The binder covers a mostly helical surface of a TetR-type regulatory protein from Actinomycetota, where a hydrophobic patch is flanked by acidic and polar side chains.

Target sequence: MTTTTRKTADERRAAVLDAATKEFAAKGLHGASTEDIARMAGISQPYLFRLFGTKKELYLAASRRAIDHLYEVFEDASAGKAGADALHAMGDAYETVMSDRDRLMLMLKCWASCDDPDICEVVRGAWRNLVDLAERRSGESPEVVSTFFSKGALLTILMGMEAFTRPEPWSNRLIEGCQAGLTE

Starting design, a 90-residue minibinder: GVREIIARALEALLKAAQANEAGDDKAFRKYARKLDKQIKKLFAEARARGSSPLGKKIRTVILVLLIVIFNDPTVADVAKAREIINDVMS

The binder's helix 3 supplies most of the starting interface, helped by helices 2 and 4 and the loops. All structures and effects here are computed rather than measured, and real binding may differ. Each round makes a substitution in the template, meaning the best design so far, and only a predicted improvement is carried forward.

## Round 1: Lys80His

With Lys80His, the binder's predicted affinity for the target stays where it was. Lys80, on helix 4, only grazes the target's Thr165, whereas histidine forms a hydrogen bond to that residue's backbone. Such a bond may do little more than replace one to water.

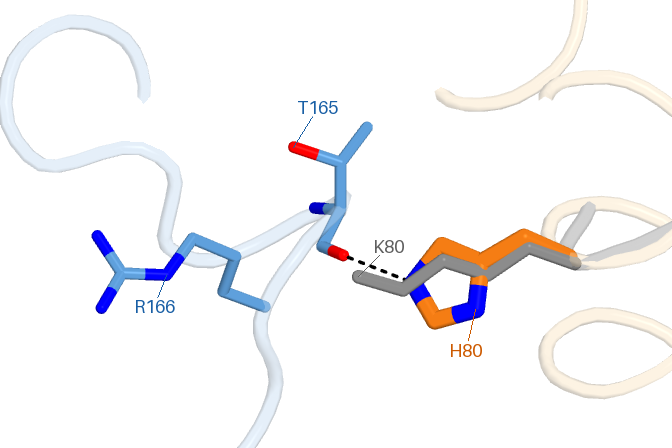
Lys80His beside target Thr165 and Arg166, with the old side chain gray, the new one orange and target residues blue. Throughout, dashed lines are the polar contacts of just the one model drawn; the discussion ignores those that don't recur across predictions.

## Round 2: Lys56Arg

For Lys56Arg, modelled binding is steady. This helix 3 lysine rests against the target's Glu176 and Ala180 and forms a salt bridge with the glutamate. Arginine keeps both neighbors and reaches target Gln179 but loses the bridge, while binder Ile67 picks up target Ser99. The gains and the loss may cancel.

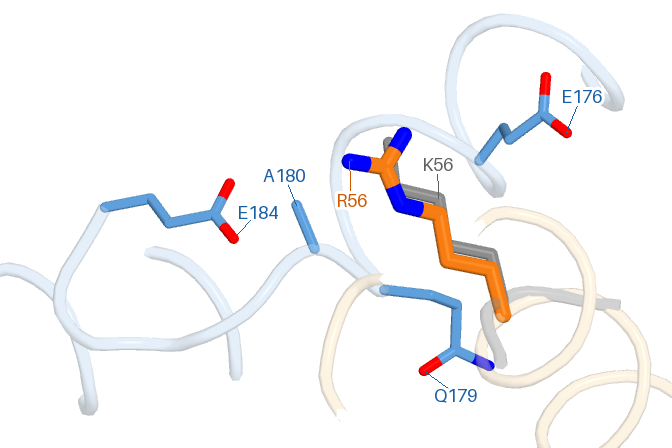
Lys56Arg with target Glu176, Gln179 and Ala180.

## Round 3: Thr60Asn

The predicted verdict on Thr60Asn is an equivalent binder. Thr60, on helix 3, sits at the limit of contact with the target's Phe164, Ile175 and Gln179, and so does asparagine. Binder Asn71 settles against target Arg101, but exchanging small polar side chains changes little at position 60 itself.

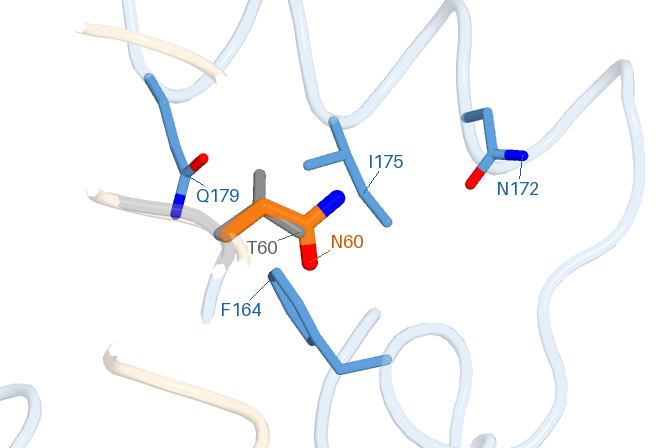
Thr60Asn with target Phe164, Asn172, Ile175 and Gln179.

## Round 4: Arg59Thr

The Arg59Thr variant is one to drop, predicted to bind far worse. Arg59, on helix 3, lies along the target's Gln179 and hydrogen-bonds to its backbone. With threonine, the binder cannot be placed reliably, so there are no new contacts to interpret. Arginine's reach, and its positive charge near an acidic surface, are plausibly what is missed.

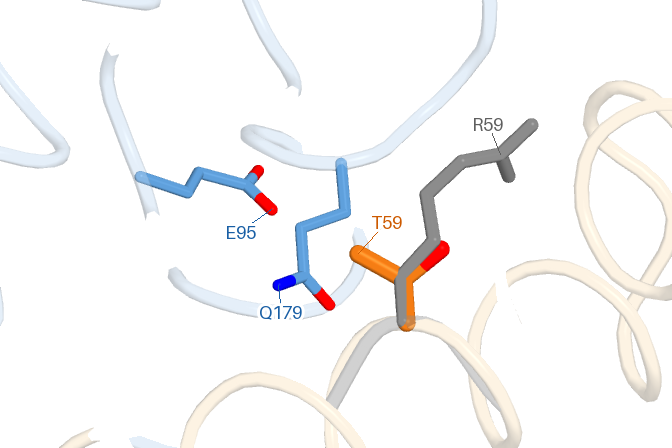
Arg59Thr, laid onto the template's pose, with target Glu95 and Gln179.

## Round 5: Val64Asn

With Val64Asn, computed affinity falls. The helix 3 valine makes nonpolar contact with the target's Phe164, while asparagine hydrogen-bonds to its backbone instead. Binder Ile67 also loses Phe164. Binder Arg59 exchanges its packing against target Gln179 for salt bridges to Asp92 and Glu95, and binder Phe70 reaches target Asp100. These additions apparently cannot repay the lost hydrophobic cover.

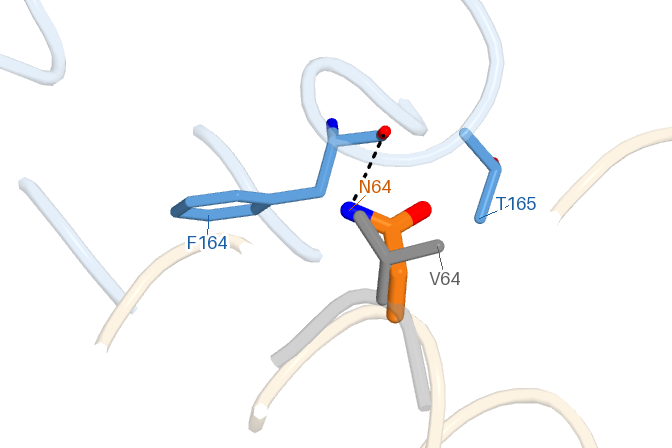
Val64Asn with target Phe164 and Thr165.

## Round 6: Ile67Met

For Ile67Met, predicted binding is lower. Ile67, a turn further along helix 3, sits against the target's Phe164 and Thr165. Methionine leaves both for target Ser99, and binder Arg59 trades packing against target Gln179 for a salt bridge to Asp92. Methionine is hydrophobic too, so isoleucine's compact, branched shape probably matters.

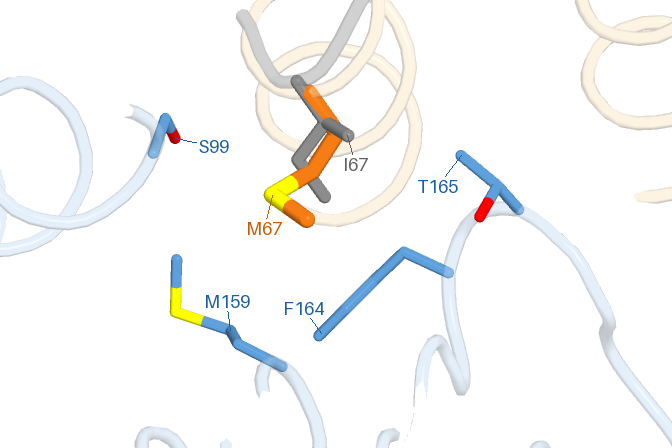
Ile67Met with target Ser99, Met159, Phe164 and Thr165.

## Round 7: Phe43Tyr

Phe43Tyr comes out as an equivalent binder in the prediction. Either ring, projecting from helix 2, leans on the target's Asp92. The added hydroxyl hydrogen-bonds to target Glu95, but binder Leu66 loses touch with target Thr96, which may offset it.

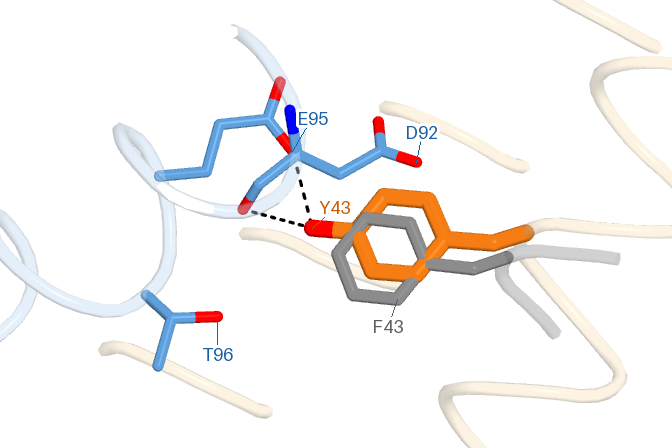
Phe43Tyr with target Asp92, Glu95 and Thr96.

## Round 8: Ser51Pro

The Ser51Pro variant brings no expected gain or loss. In the loop before helix 3, serine touches the target's Ala180 and makes a backbone hydrogen bond to Glu184. Proline merely brushes target Ala180 and Thr183. Elsewhere, binder Arg59 gains salt bridges to target Asp92 and Glu95, and binder Phe70 meets target Asp100. Either these compensate or the loop contributes little.

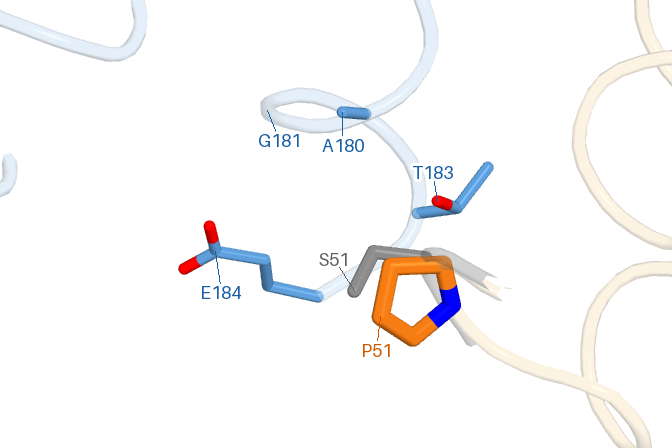
Ser51Pro with target Ala180, Thr183 and Glu184.

## Round 9: Thr60Tyr

With Thr60Tyr, predicted affinity rises, and this variant becomes the template. Where threonine hardly reaches the target, tyrosine lies against its Phe164, Asn172 and Ile175 and hydrogen-bonds to Asn172. The large ring seems to fill space that threonine and asparagine both leave open.

Binder Arg59 also moves from target Gln179 into salt bridges with Asp92 and Glu95, and binder Phe70 gains target Asp100. Those same shifts accompany the predicted loss in round 5, so tyrosine's own contacts are the likelier explanation.

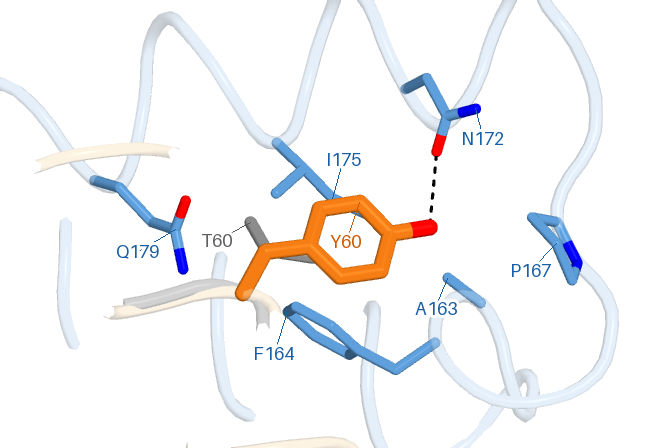
Thr60Tyr with target Phe164, Asn172 and Ile175.

## Round 10: Ile67Phe

For Ile67Phe, modelled binding is far lower. In this template, isoleucine contacts the target's Ser99, Phe164 and Thr165. Phenylalanine gives up Thr165 and extends to target Leu104 and Met159, while binder Arg59 loses its bridge to target Glu95. The contacts alone do not explain so large a fall, but the ring may be too bulky for the helix to sit well.

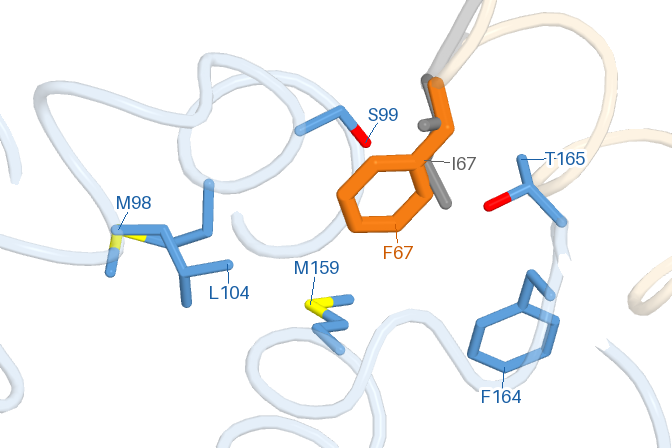
Ile67Phe with target Ser99, Leu104, Met159, Phe164 and Thr165.

## Round 11: Arg47Val

The computed verdict on Arg47Val is an impaired binder. From helix 2, arginine lies against the target's His88 and forms a salt bridge with Asp92. Valine, short and uncharged, makes no lasting contact. The links from binder Arg59 to target Glu95 and from binder Phe70 to target Asp100 also disappear, suggesting that Arg47 helps hold this side of the interface in place.

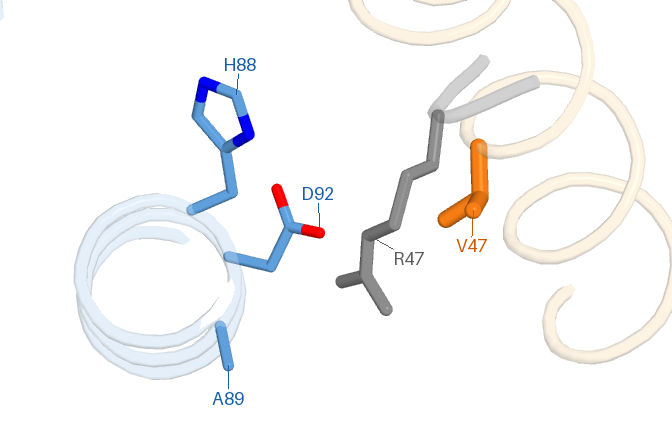
Arg47Val with target His88, Ala89 and Asp92.

## Round 12: Leu63Phe

The Leu63Phe variant is dropped, as it is expected to bind worse. Leu63, in the middle of helix 3, touches the target's Glu95 and Phe164. Phenylalanine retains both and adds target Met159, so no lost contact accounts for the result. A rigid ring may simply fit this space less comfortably.

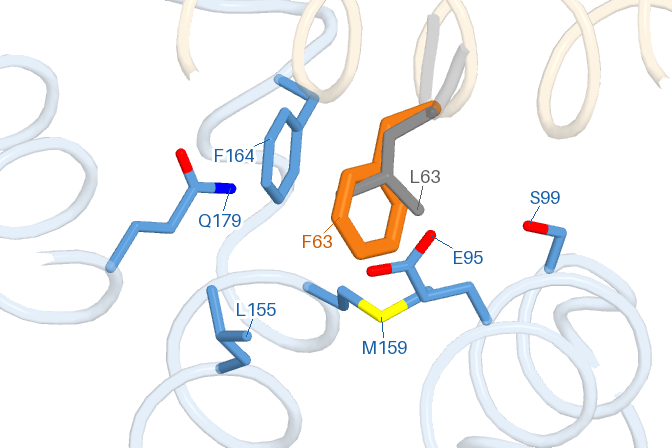
Leu63Phe with target Glu95, Met159 and Phe164.

## Round 13: Phe43Leu

With Phe43Leu, predicted affinity is about unchanged. Leucine only skims the target's Asp92, where phenylalanine makes fuller contact. Binder Lys56 and Arg59 lose their respective bridges to target Glu176 and Glu95, and binder Leu63 also parts from Glu95. Why these losses cost so little is unclear, but an aromatic ring at position 43 looks dispensable.

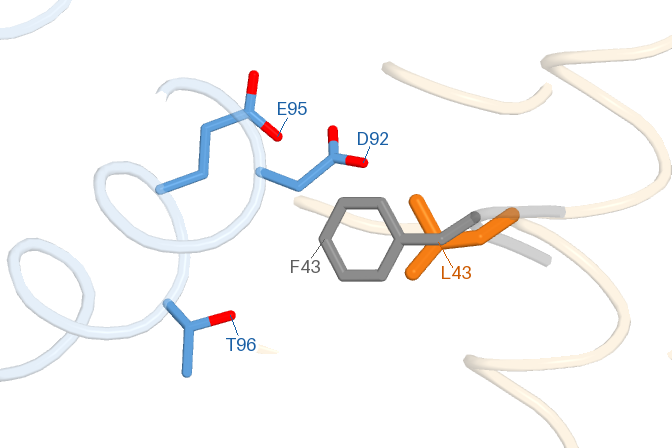
Phe43Leu with target Asp92, Glu95 and Thr96.

## Round 14: Ala48Lys

For Ala48Lys, computed binding holds steady. Neither side chain at this helix 2 position engages the target consistently, although binder Lys80 gains a hydrogen bond to the backbone of target Thr165. Extra positive charge seems to offer little without an acidic partner in reach.

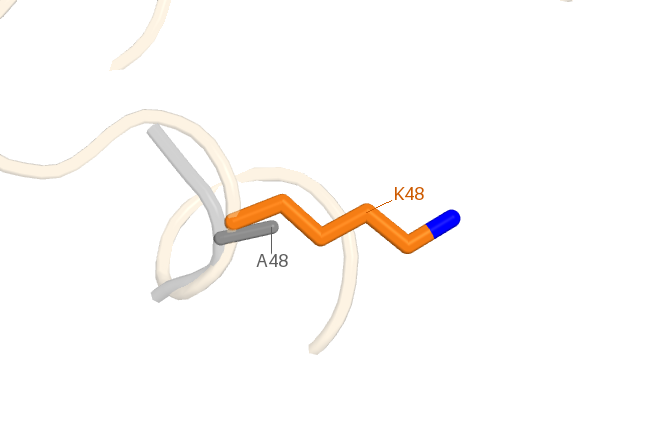
Ala48Lys, with no target residue close enough to be drawn.

## Round 15: Phe43Tyr

Phe43Tyr, now on the template carrying Tyr60, is again predicted to be an equivalent binder. Tyrosine keeps the ring contact with target Asp92 and adds hydrogen bonds to its backbone and to target Glu95. Binder Leu66 and Phe70 lose target Thr96 and Asp100, respectively. As before, polar gains seem to be balanced by lost packing.

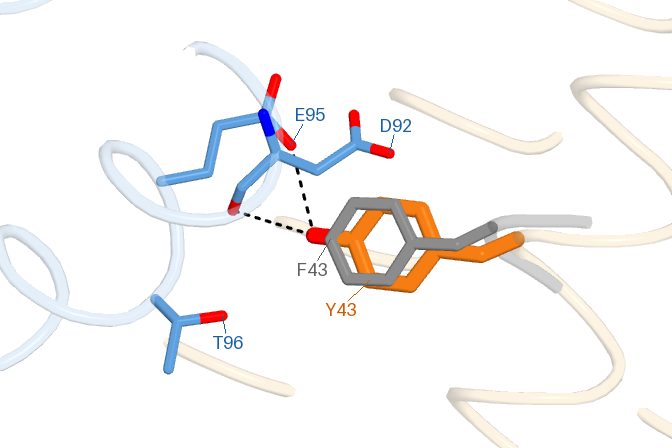
Phe43Tyr with target Asp92, Glu95 and Thr96.

## Round 16: Leu63Ile

The Leu63Ile variant is a keeper, predicted to bind better, and Ile63 joins Tyr60 in the template. Both isomers contact the target's Glu95 and Phe164. Binder Ser51 loses contact with target Glu184, and binder Lys80 gains the bond to the backbone of target Thr165 that brings no benefit in round 14.

The contacts therefore leave the improvement unexplained. Given the result with phenylalanine, one reasonable inference is that this site suits a side chain of leucine's size, and that branching nearer the backbone fits more snugly.

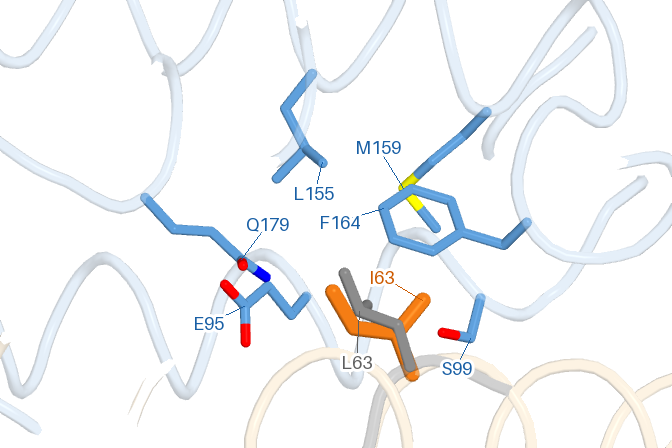
Leu63Ile with target Glu95, Met159 and Phe164.

## Round 17: Phe43Arg

With Phe43Arg, modelled affinity rises, and the substitution enters the template. Phenylalanine simply rests against the target's Asp92. Arginine preserves that contact, forms salt bridges with target Asp92 and Glu95, and hydrogen-bonds to the Asp92 backbone and to target Thr96.

Leucine and tyrosine each leave predicted binding about level, even though tyrosine offers hydrogen bonds. Positive charge delivered directly to the acidic patch, with no contacts lost elsewhere, is probably what sets arginine apart.

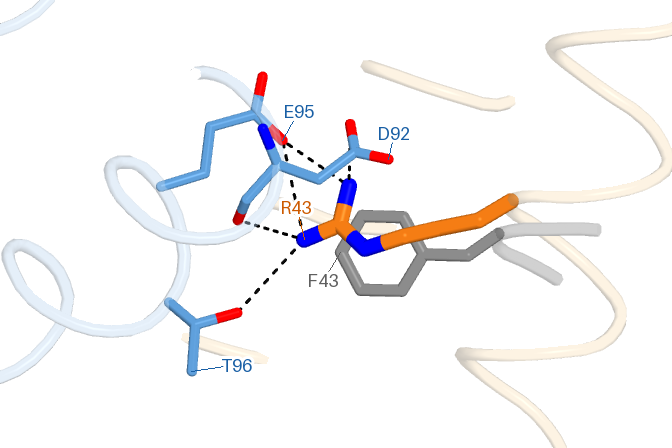
Phe43Arg with target Asp92, Glu95 and Thr96.

## Round 18: Asn71Ser

For Asn71Ser, expected binding is lower, so the template keeps asparagine. From the loop after helix 3, Asn71 hydrogen-bonds to the target's backbone at Ser99 and Arg101. Serine holds no stable contact. It is polar too, but probably too short to span the gap.

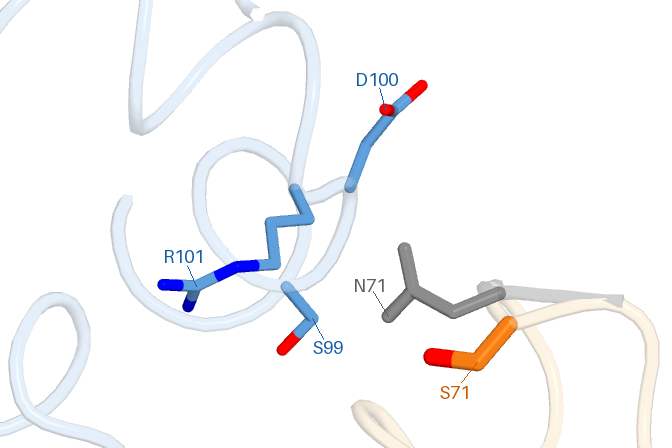
Asn71Ser with target Ser99, Asp100 and Arg101.

## The resulting design

The best design overall carries Phe43Arg/Thr60Tyr/Leu63Ile. It is predicted to bind far better than the starting design, and its interface is modelled with confidence.

Final sequence: GVREIIARALEALLKAAQANEAGDDKAFRKYARKLDKQIKKLRAEARARGSSPLGKKIRYVIIVLLIVIFNDPTVADVAKAREIINDVMS

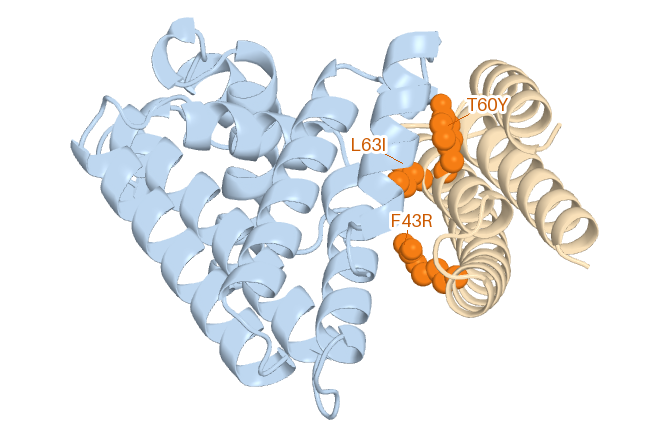
The whole final complex, with the target pale blue, the binder pale orange and the side chains of Phe43Arg/Thr60Tyr/Leu63Ile as orange spheres.

## What this target wants

The predictions favor a closely fitted hydrophobic face around the target's Phe164, built from binder Tyr60, Ile63, Val64 and Ile67. Position 60 has room for a large ring that can also hydrogen-bond to target Asn172, while positions 63, 64 and 67 do best, among the residues tried, with branched aliphatic side chains. Binder Leu66, Phe70 and Ile84 extend the contact surface, though none is tested by substitution.

Opposite the target's Asp92 and Glu95, the predictions favor long, positively charged side chains, namely arginine at binder positions 43 and 47. Binder Arg59 is also worth retaining: it is not among the final design's steady contacts, but replacing it with threonine in the starting design carries a large predicted cost. Binder position 71 favors asparagine, which reaches the target's backbone. Positions 48, 51, 56 and 80 of the binder tolerate the substitutions tried without benefiting.

The binder changes to avoid, on these predictions, are phenylalanine at 63 or 67, flexible methionine at 67, polar asparagine at 64, and shorter side chains at 47, 59 or 71. An added contact or hydrogen bond is often not enough, and the favored side chain is the one whose size, shape and charge match the part of the target it faces.